Designing a nanobody against a bacterial glutaredoxin

The target, glutaredoxin: MTVKVYSTKTCPWCVKVKEYLDSLHVAFDEVDVSADREAAMELVKKTKQMGVPVTQIEDRFIVGYDPGSLETCLREAGLL

The starting nanobody: QVQLQESGGGLVQPGGSLRLSCIASGRTSSIYVMGWFRQVPGKERTFVSGIYLENDLTYYVNSVKGRFTISRDRAKNTVYLQMNSLKPEDTAVYYCAAWSDDRQGPYWGQGTQVTVSS

Modelled complex:
């Protein structure tokens, strides 16, 4: 498992990240940070903030809906 | 739009206590997390504590665990930071932050100064 999206149930910008990943045929896991304490702790530890979306690609964390950074990290990870 | 107003900062001796408040106004119905950051001059703002509003799940940076407690009043759109056993290294400007579904990134307050000095 190499791609994980940190989200909440009603997050519109998280939907945009997931739609972007789907459009590239990139598989991902999803975790709800408002329901999963361990996931929320990891998000804060790695990004120093509590907002979503955050996309984890291997060891890299991308904050927000940022297609440019997402594409770059996915290519570097060999997922595109 | 969301506006945030902090209050409750001040000068306190080591070992003392302060309670910060942050009132959110404007379009508050889509706020899903509120929290506190602090900033020492010449350094970046750093996370202190936050609360997810759906289930009141709370988080703290390790240096404040056991001393600071975040809570909120749902009826007043207000979040609090109870700061006990204050140390000189807690001296900073404290900023309230709120994340809302209507934008990327948080809204910020103007900050409130906390000074811990003997």
């Amino acid at each position: 498992m190499t791609v994980k999206v940190y989200s909440t149930k009603t997050c519109p910008w998280c939907v945009k990240v997931k739609e972007y990943l789907d459009s590239l045929h990139v598989a991902f896991d999803e975790v709800d940070v408002s329901a999963d304490r361990e996931a929320a702790m990891e998000l804060v530890k790695k990004t120093k903030q509590m907002g979503v979306p955050v996309t984890q690609i291997e060891d890299r964390f991308i904050v927000g809906y940022d297609p440019g950074s997402l594409e770059t990290c996915l290519r570097e990870a060999g997922l595109l | 739009q969301v506006q945030l107003q902090e209050s409750g900062g001040g000068l306190v001796q080591p070992g003392g206590s302060l309670r910060l408040s942050c009132i959110a106004s404007g379009r508050t119905s889509s706020i899903y997390v509120m929290g506190w950051f602090r900033q020492v001059p010449g350094k970046e703002r750093t996370f202190v504590s936050g609360i997810y509003l759906e289930n009141d799940l709370t988080y703290y940076v390790n240096s404040v665990k056991g001393r600071f407690t975040i809570s909120r009043d749902r009826a007043k759109n207000t979040v609090y930071l109870q700061m006990n056993s204050l140390k000189p290294e807690d001296t900073a400007v404290y900023y309230c932050a709120a994340w809302s579904d209507d934008r990327q990134g948080p809204y910020w307050g103007q900050g409130t100064q906390v000074t811990v000095s003997s």

Residues are numbered sequentially along each chain, not by an antibody scheme. The site on the target includes the loop from T8 to C11, helical P12 and W13, the stretch from D32 to V44, the loop from K48 to V52, and G64 and Y65. Nothing here is measured; every structure and every effect is predicted. Each step mutates the incumbent, the best design so far.

Are Y32P and G50N together expected to increase the nanobody's affinity? No; a large decrease is expected. In CDR1, Y32 lies against target T8, G51 and V52 and hydrogen-bonds to the V52 backbone, whereas proline makes no lasting contact. In CDR2, the new asparagine presses on target M50, which loses binder Y52 and Y59. Either mutation could be responsible.

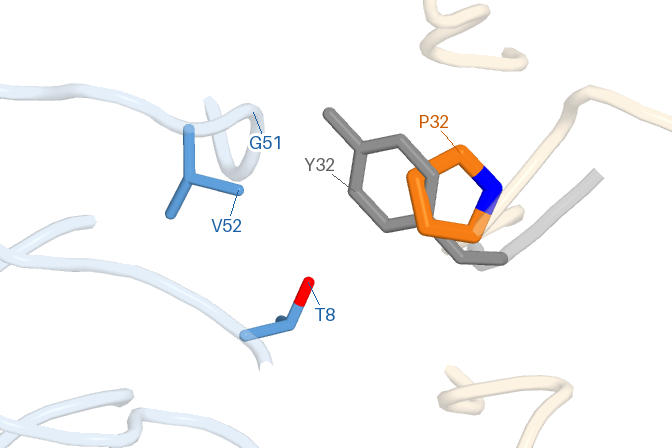
Y32P beside target T8, G51 and V52, with the old side chain gray, the new one orange and target residues blue. In every panel, a dashed line is a polar contact in that particular model; some don't hold up in repeat predictions, and the text doesn't count them.

Is the G50D variant worth pursuing? No, it is predicted to bind far worse. Glycine only grazes target M50, while aspartate packs against it, and the methionine trades binder Y52 and Y59 for F37 and W99. A charge beside this nonpolar side chain is probably costly, and bulk may be too.

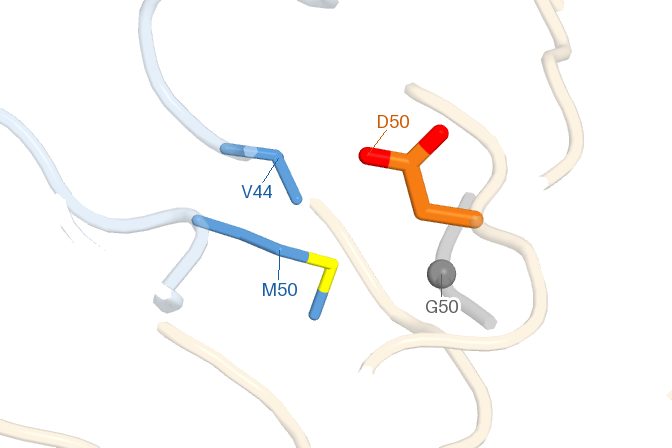
G50D with target V44 and M50.

Can the D101N variant out-bind the incumbent? No, the prediction is roughly a tie. In CDR3, aspartate hydrogen-bonds to target T10 and rests on P12. Asparagine keeps P12 and bonds to the T10 backbone, so the negative charge seems dispensable.

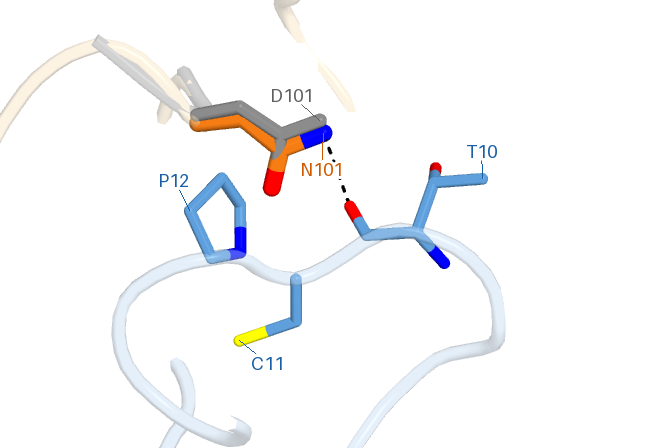
D101N with target T10, C11 and P12.

Is binding diminished in the variant carrying V33L and Q104E? Yes, it is predicted to be greatly diminished. Leucine in CDR1 meets target M50 as valine does. Glutamate in CDR3 keeps glutamine's packing on target W13 and Y65 and its bond to the Y65 backbone, and adds G64. These contacts explain neither the loss nor which mutation causes it.

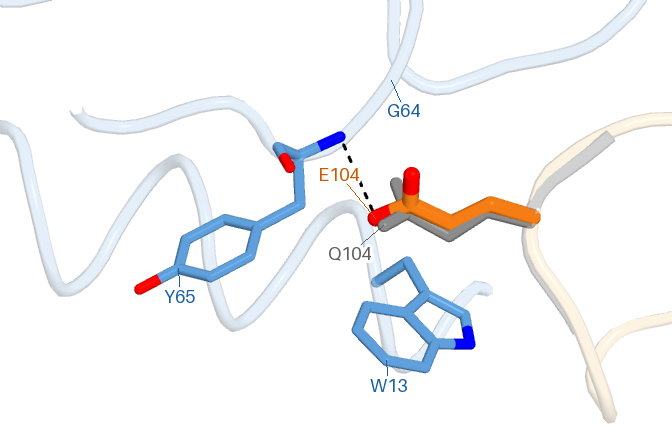
Q104E with target W13, G64 and Y65.

Is the G50K variant worse at binding than the incumbent? Yes, far worse in the prediction. Lysine reaches past where glycine sits, touching target V44 and M50 and bonding to the A40 backbone. But binder Y52 and Y59 lose target M50, and binder K65 comes near the like-charged target R37. With either charge faring badly at position 50, crowding is a plausible common cause.

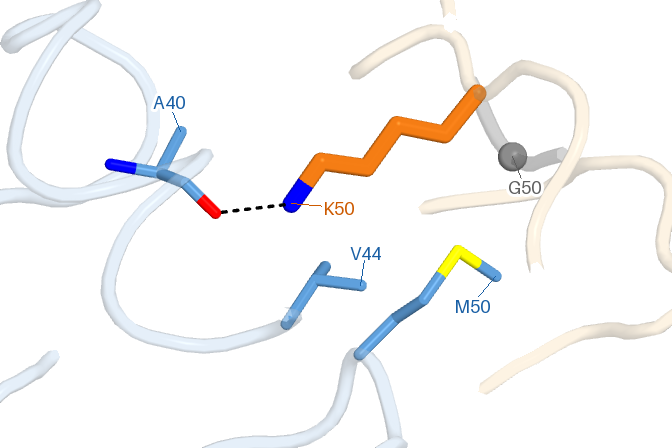
G50K with target A40, V44 and M50.

Is R103E an upgrade for binding? Yes, it is a predicted upgrade, and becomes the incumbent. Arginine and glutamate alike only brush target W13 from CDR3, so direct contact does not explain it. Elsewhere, target M50 exchanges binder Y52 for F37 and W99, and framework F47 gains target M41. The charge reversal may act indirectly.

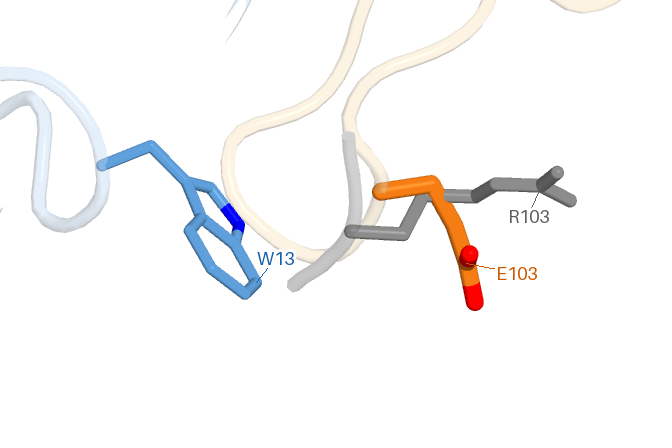
R103E with target W13.

Are E54W and D101A together expected to raise affinity? No; a steep drop is expected. In CDR2, tryptophan covers target T8, V33 and S34, where glutamate hardly touches the target. Alanine, though, gives up aspartate's packing on target P12, and framework F37 and F47 lose target M50 and M41, respectively. The two mutations' effects cannot be separated.

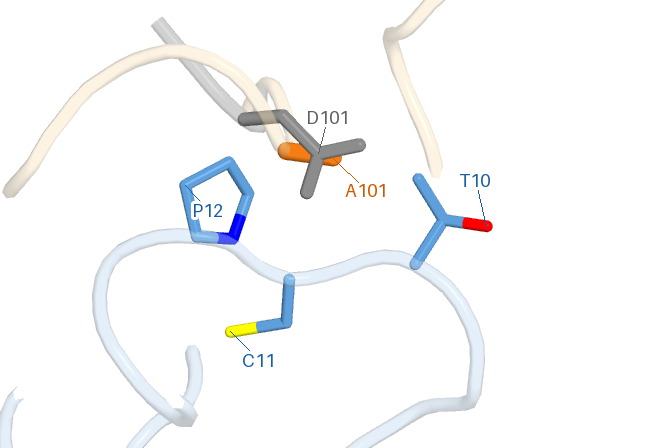
D101A with target T10, C11 and P12.

Is the D101Y variant worth pursuing? Yes, it is predicted to bind better, and it takes over as incumbent. Where aspartate rests on target P12 alone, tyrosine spreads across T10, C11 and P12 and hydrogen-bonds to T8 and T10. A broad ring with a polar tip seems to suit this partly polar surface. Framework E44 also picks up target K48.

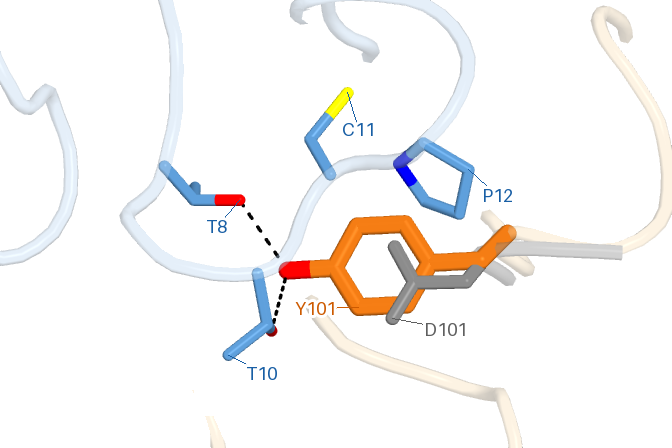
D101Y with target T8, T10, C11 and P12.

Can the Y101S variant out-bind the incumbent? No, it is predicted to fall far short. Serine merely skims target T10, P12 and W13, and tyrosine's hydrogen bonds vanish. A hydroxyl apparently does little without the ring that carries it to the target.

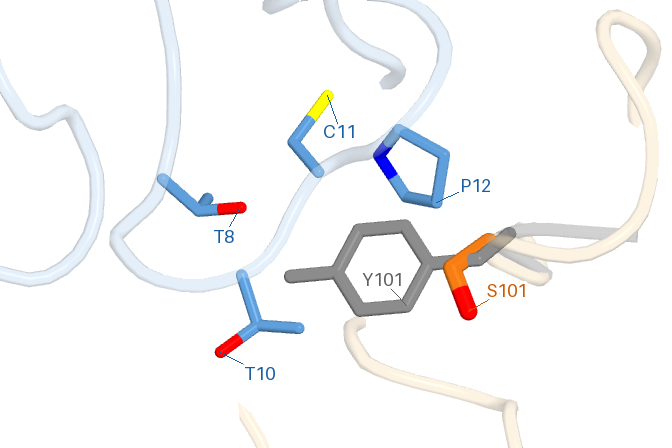
Y101S with target T8, T10, C11 and P12.

Is binding diminished in the Y101Q variant? Yes, sharply, by prediction. Glutamine touches target T10 and P12 and bonds to the T10 backbone, but misses T8 and C11, and binder F37 loses target V44 and M50. A flexible polar chain seems a poor substitute for a flat ring.

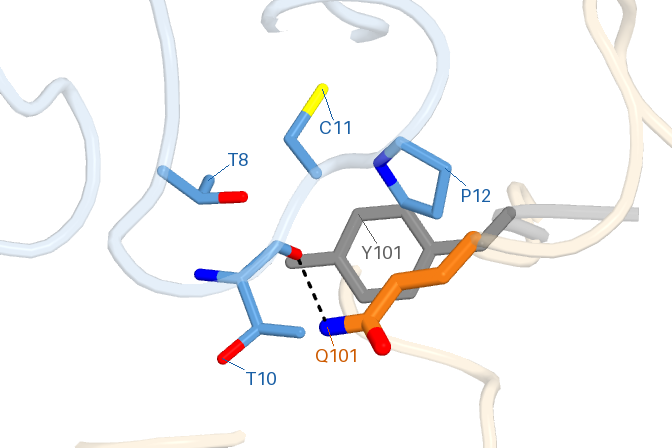
Y101Q with target T8, T10, C11 and P12.

Is the Y32S variant worse at binding than the incumbent? Yes, it is modelled as much worse. Tyrosine packs on target V52 and bonds to its backbone; serine holds nothing, and binder Y101 loses its bond to target T8. Serine, like proline, is probably too short, and this step shows that losing Y32 is costly by itself.

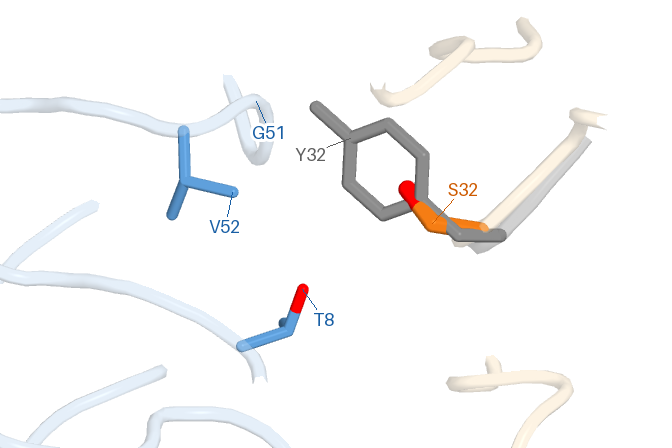
Y32S with target T8, G51 and V52.

Is Y101A an upgrade for binding? No, it is predicted to be a major downgrade. Alanine only grazes target T10, P12 and W13, without tyrosine's packing or hydrogen bonds. Its resemblance to serine supports the idea that this position needs size and reach.

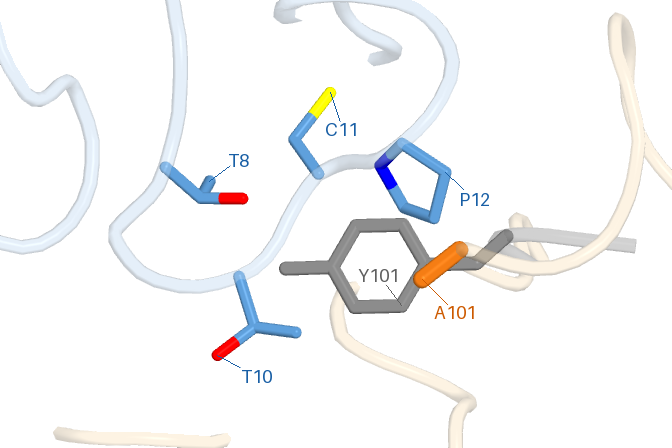
Y101A with target T8, T10, C11 and P12.

Is Y59K expected to increase affinity? No; a large decrease is expected. This CDR2 tyrosine lies on target R37, A40, M41 and M50. Lysine keeps all but R37 and adds V44, while binder F37 loses target V44 and M50. A positive charge probably suits this largely nonpolar patch beside an arginine less well than a ring does.

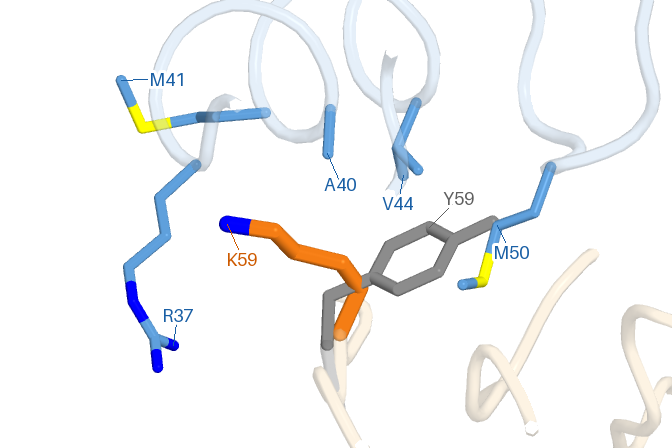
Y59K with target R37, A40, M41, V44 and M50, the old binder overlaid on the new pose.

Is the G50A variant worth pursuing? No, it is predicted to bind worse, though the drop is less severe than with aspartate or lysine. The added methyl presses on target M50, which glycine barely meets, and binder E44 loses its salt bridge to target K48. Since even a small neutral group costs something, glycine's virtue is probably the room it leaves.

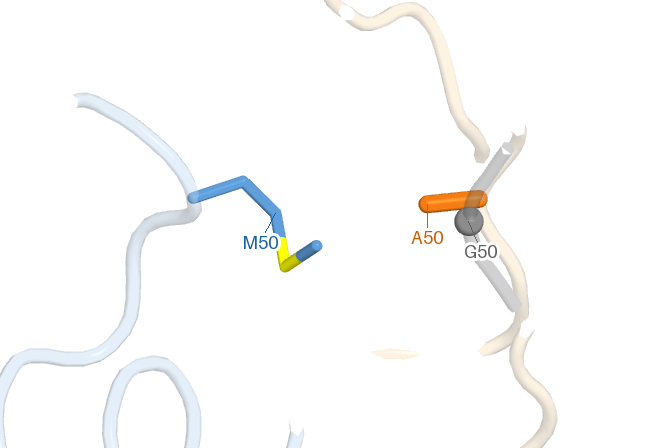
G50A with target M50.

Can the variant with Y52V and L57V out-bind the incumbent? No, it is predicted to fall short. Both mutations shorten CDR2 side chains. Position 52 keeps target S34 but loses V33, and position 57 goes from covering target S34, A35 and R37 to skimming S34 and R37. Thinner packing is the likely cause, though neither mutation can be singled out.

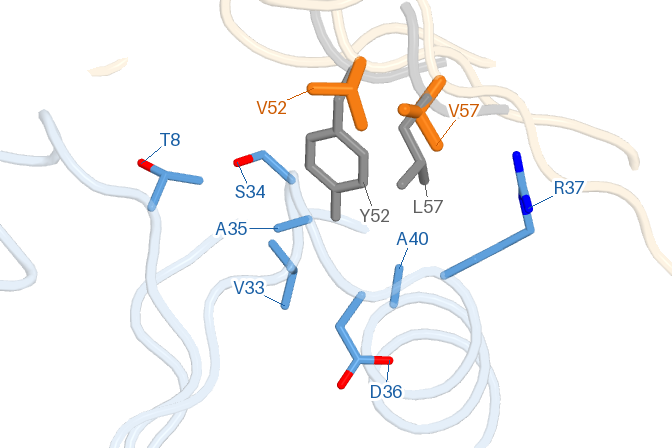
Y52V and L57V with target T8, V33, S34, A35, D36, R37 and A40.

Is binding diminished in the Y52R variant? Yes, the prediction has it diminished. Arginine keeps target V33 and bonds to the target M50 backbone, but loses S34, while binder L57 slips off target A35. Valine and arginine each keep only part of tyrosine's footprint, suggesting that the ring's breadth matters.

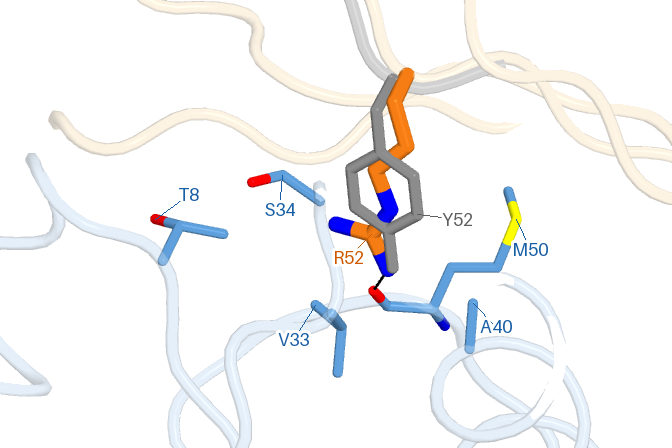
Y52R with target T8, V33, S34, A40 and M50.

Is the variant with W99N and P106A worse at binding than the incumbent? No, it is predicted to be better, and is the new incumbent. In CDR3, tryptophan touches target Q49, M50 and G51 and hydrogen-bonds to Q49; asparagine keeps only G51. Position 106 has no stable target contact before or after. Binder F37 gains target K48 and Q49, and L57 gains target D36, although binder E44 loses its salt bridge. Less bulk may let the framework settle closer, or alanine may relax the loop, but neither mutation is tested alone.

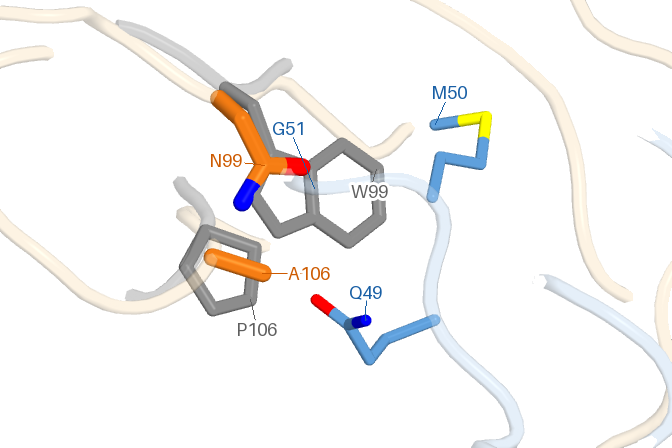
W99N and P106A with target Q49, M50 and G51.

Is T58Q an upgrade for binding? No, it is predicted to be a sideways move, and the incumbent stays. This CDR2 position hydrogen-bonds to target R37 through its own backbone, which glutamine does just as threonine does. Binder L57 loses target D36 at no evident cost.

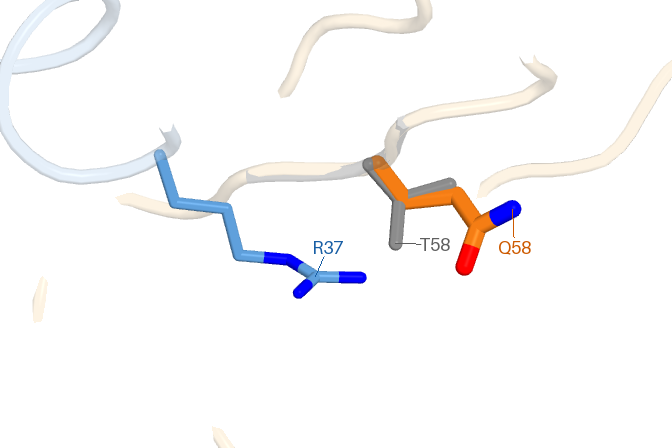
T58Q with target R37.

Is T58F expected to increase affinity? No; little change is expected. The backbone bond to target R37 survives, and the ring finds no packing partner on the target. The side chain here seems to matter little.

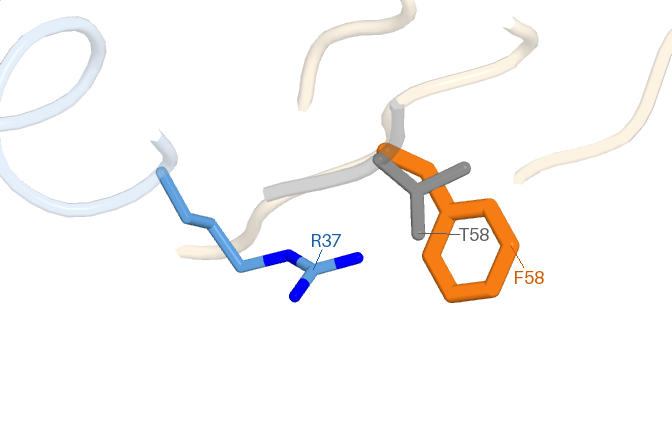
T58F with target R37.

The best design overall carries R103E, D101Y, W99N and P106A. It is predicted to bind far better than the start, with a confidently modelled interface.

Its sequence: QVQLQESGGGLVQPGGSLRLSCIASGRTSSIYVMGWFRQVPGKERTFVSGIYLENDLTYYVNSVKGRFTISRDRAKNTVYLQMNSLKPEDTAVYYCAANSYDEQGAYWGQGTQVTVSS

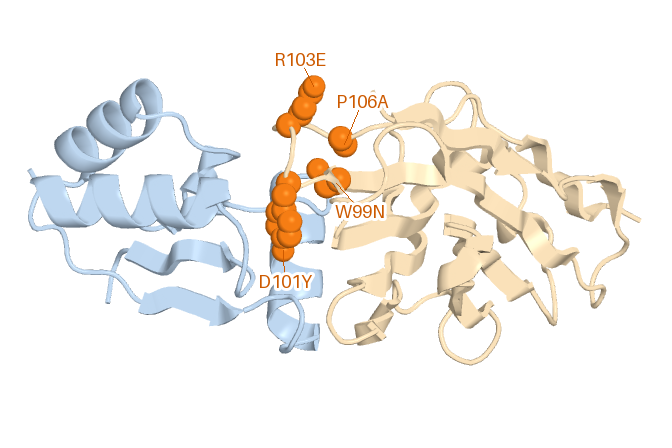
The whole final complex, with the target pale blue, the binder pale orange and side chains that differ from the start as orange spheres.

So what does this target want? The predictions favor tyrosines at binder positions 101, over target T8 to P12; 32, at the target V52 backbone; 59, on the helix bearing target A40 and M41; and 52, across target V33 and S34. They favor glycine at binder position 50, leaving room for target M50 amid binder V33, F37 and F47. Binder L57 and Q104 also carry contacts and are best retained, though each is changed only in a pair. Glutamate is preferred to arginine at binder position 103, and N99 with A106 is favored as a combination, while position 58 tolerates quite different side chains.

The predictions disfavor adding a side chain at binder position 50, shrinking those tyrosines, or replacing Y52 or Y59 with a positive residue. They also warn against judging a mutation by its contacts alone, since G50K adds contacts and loses predicted affinity, while W99N with P106A sheds some and gains it.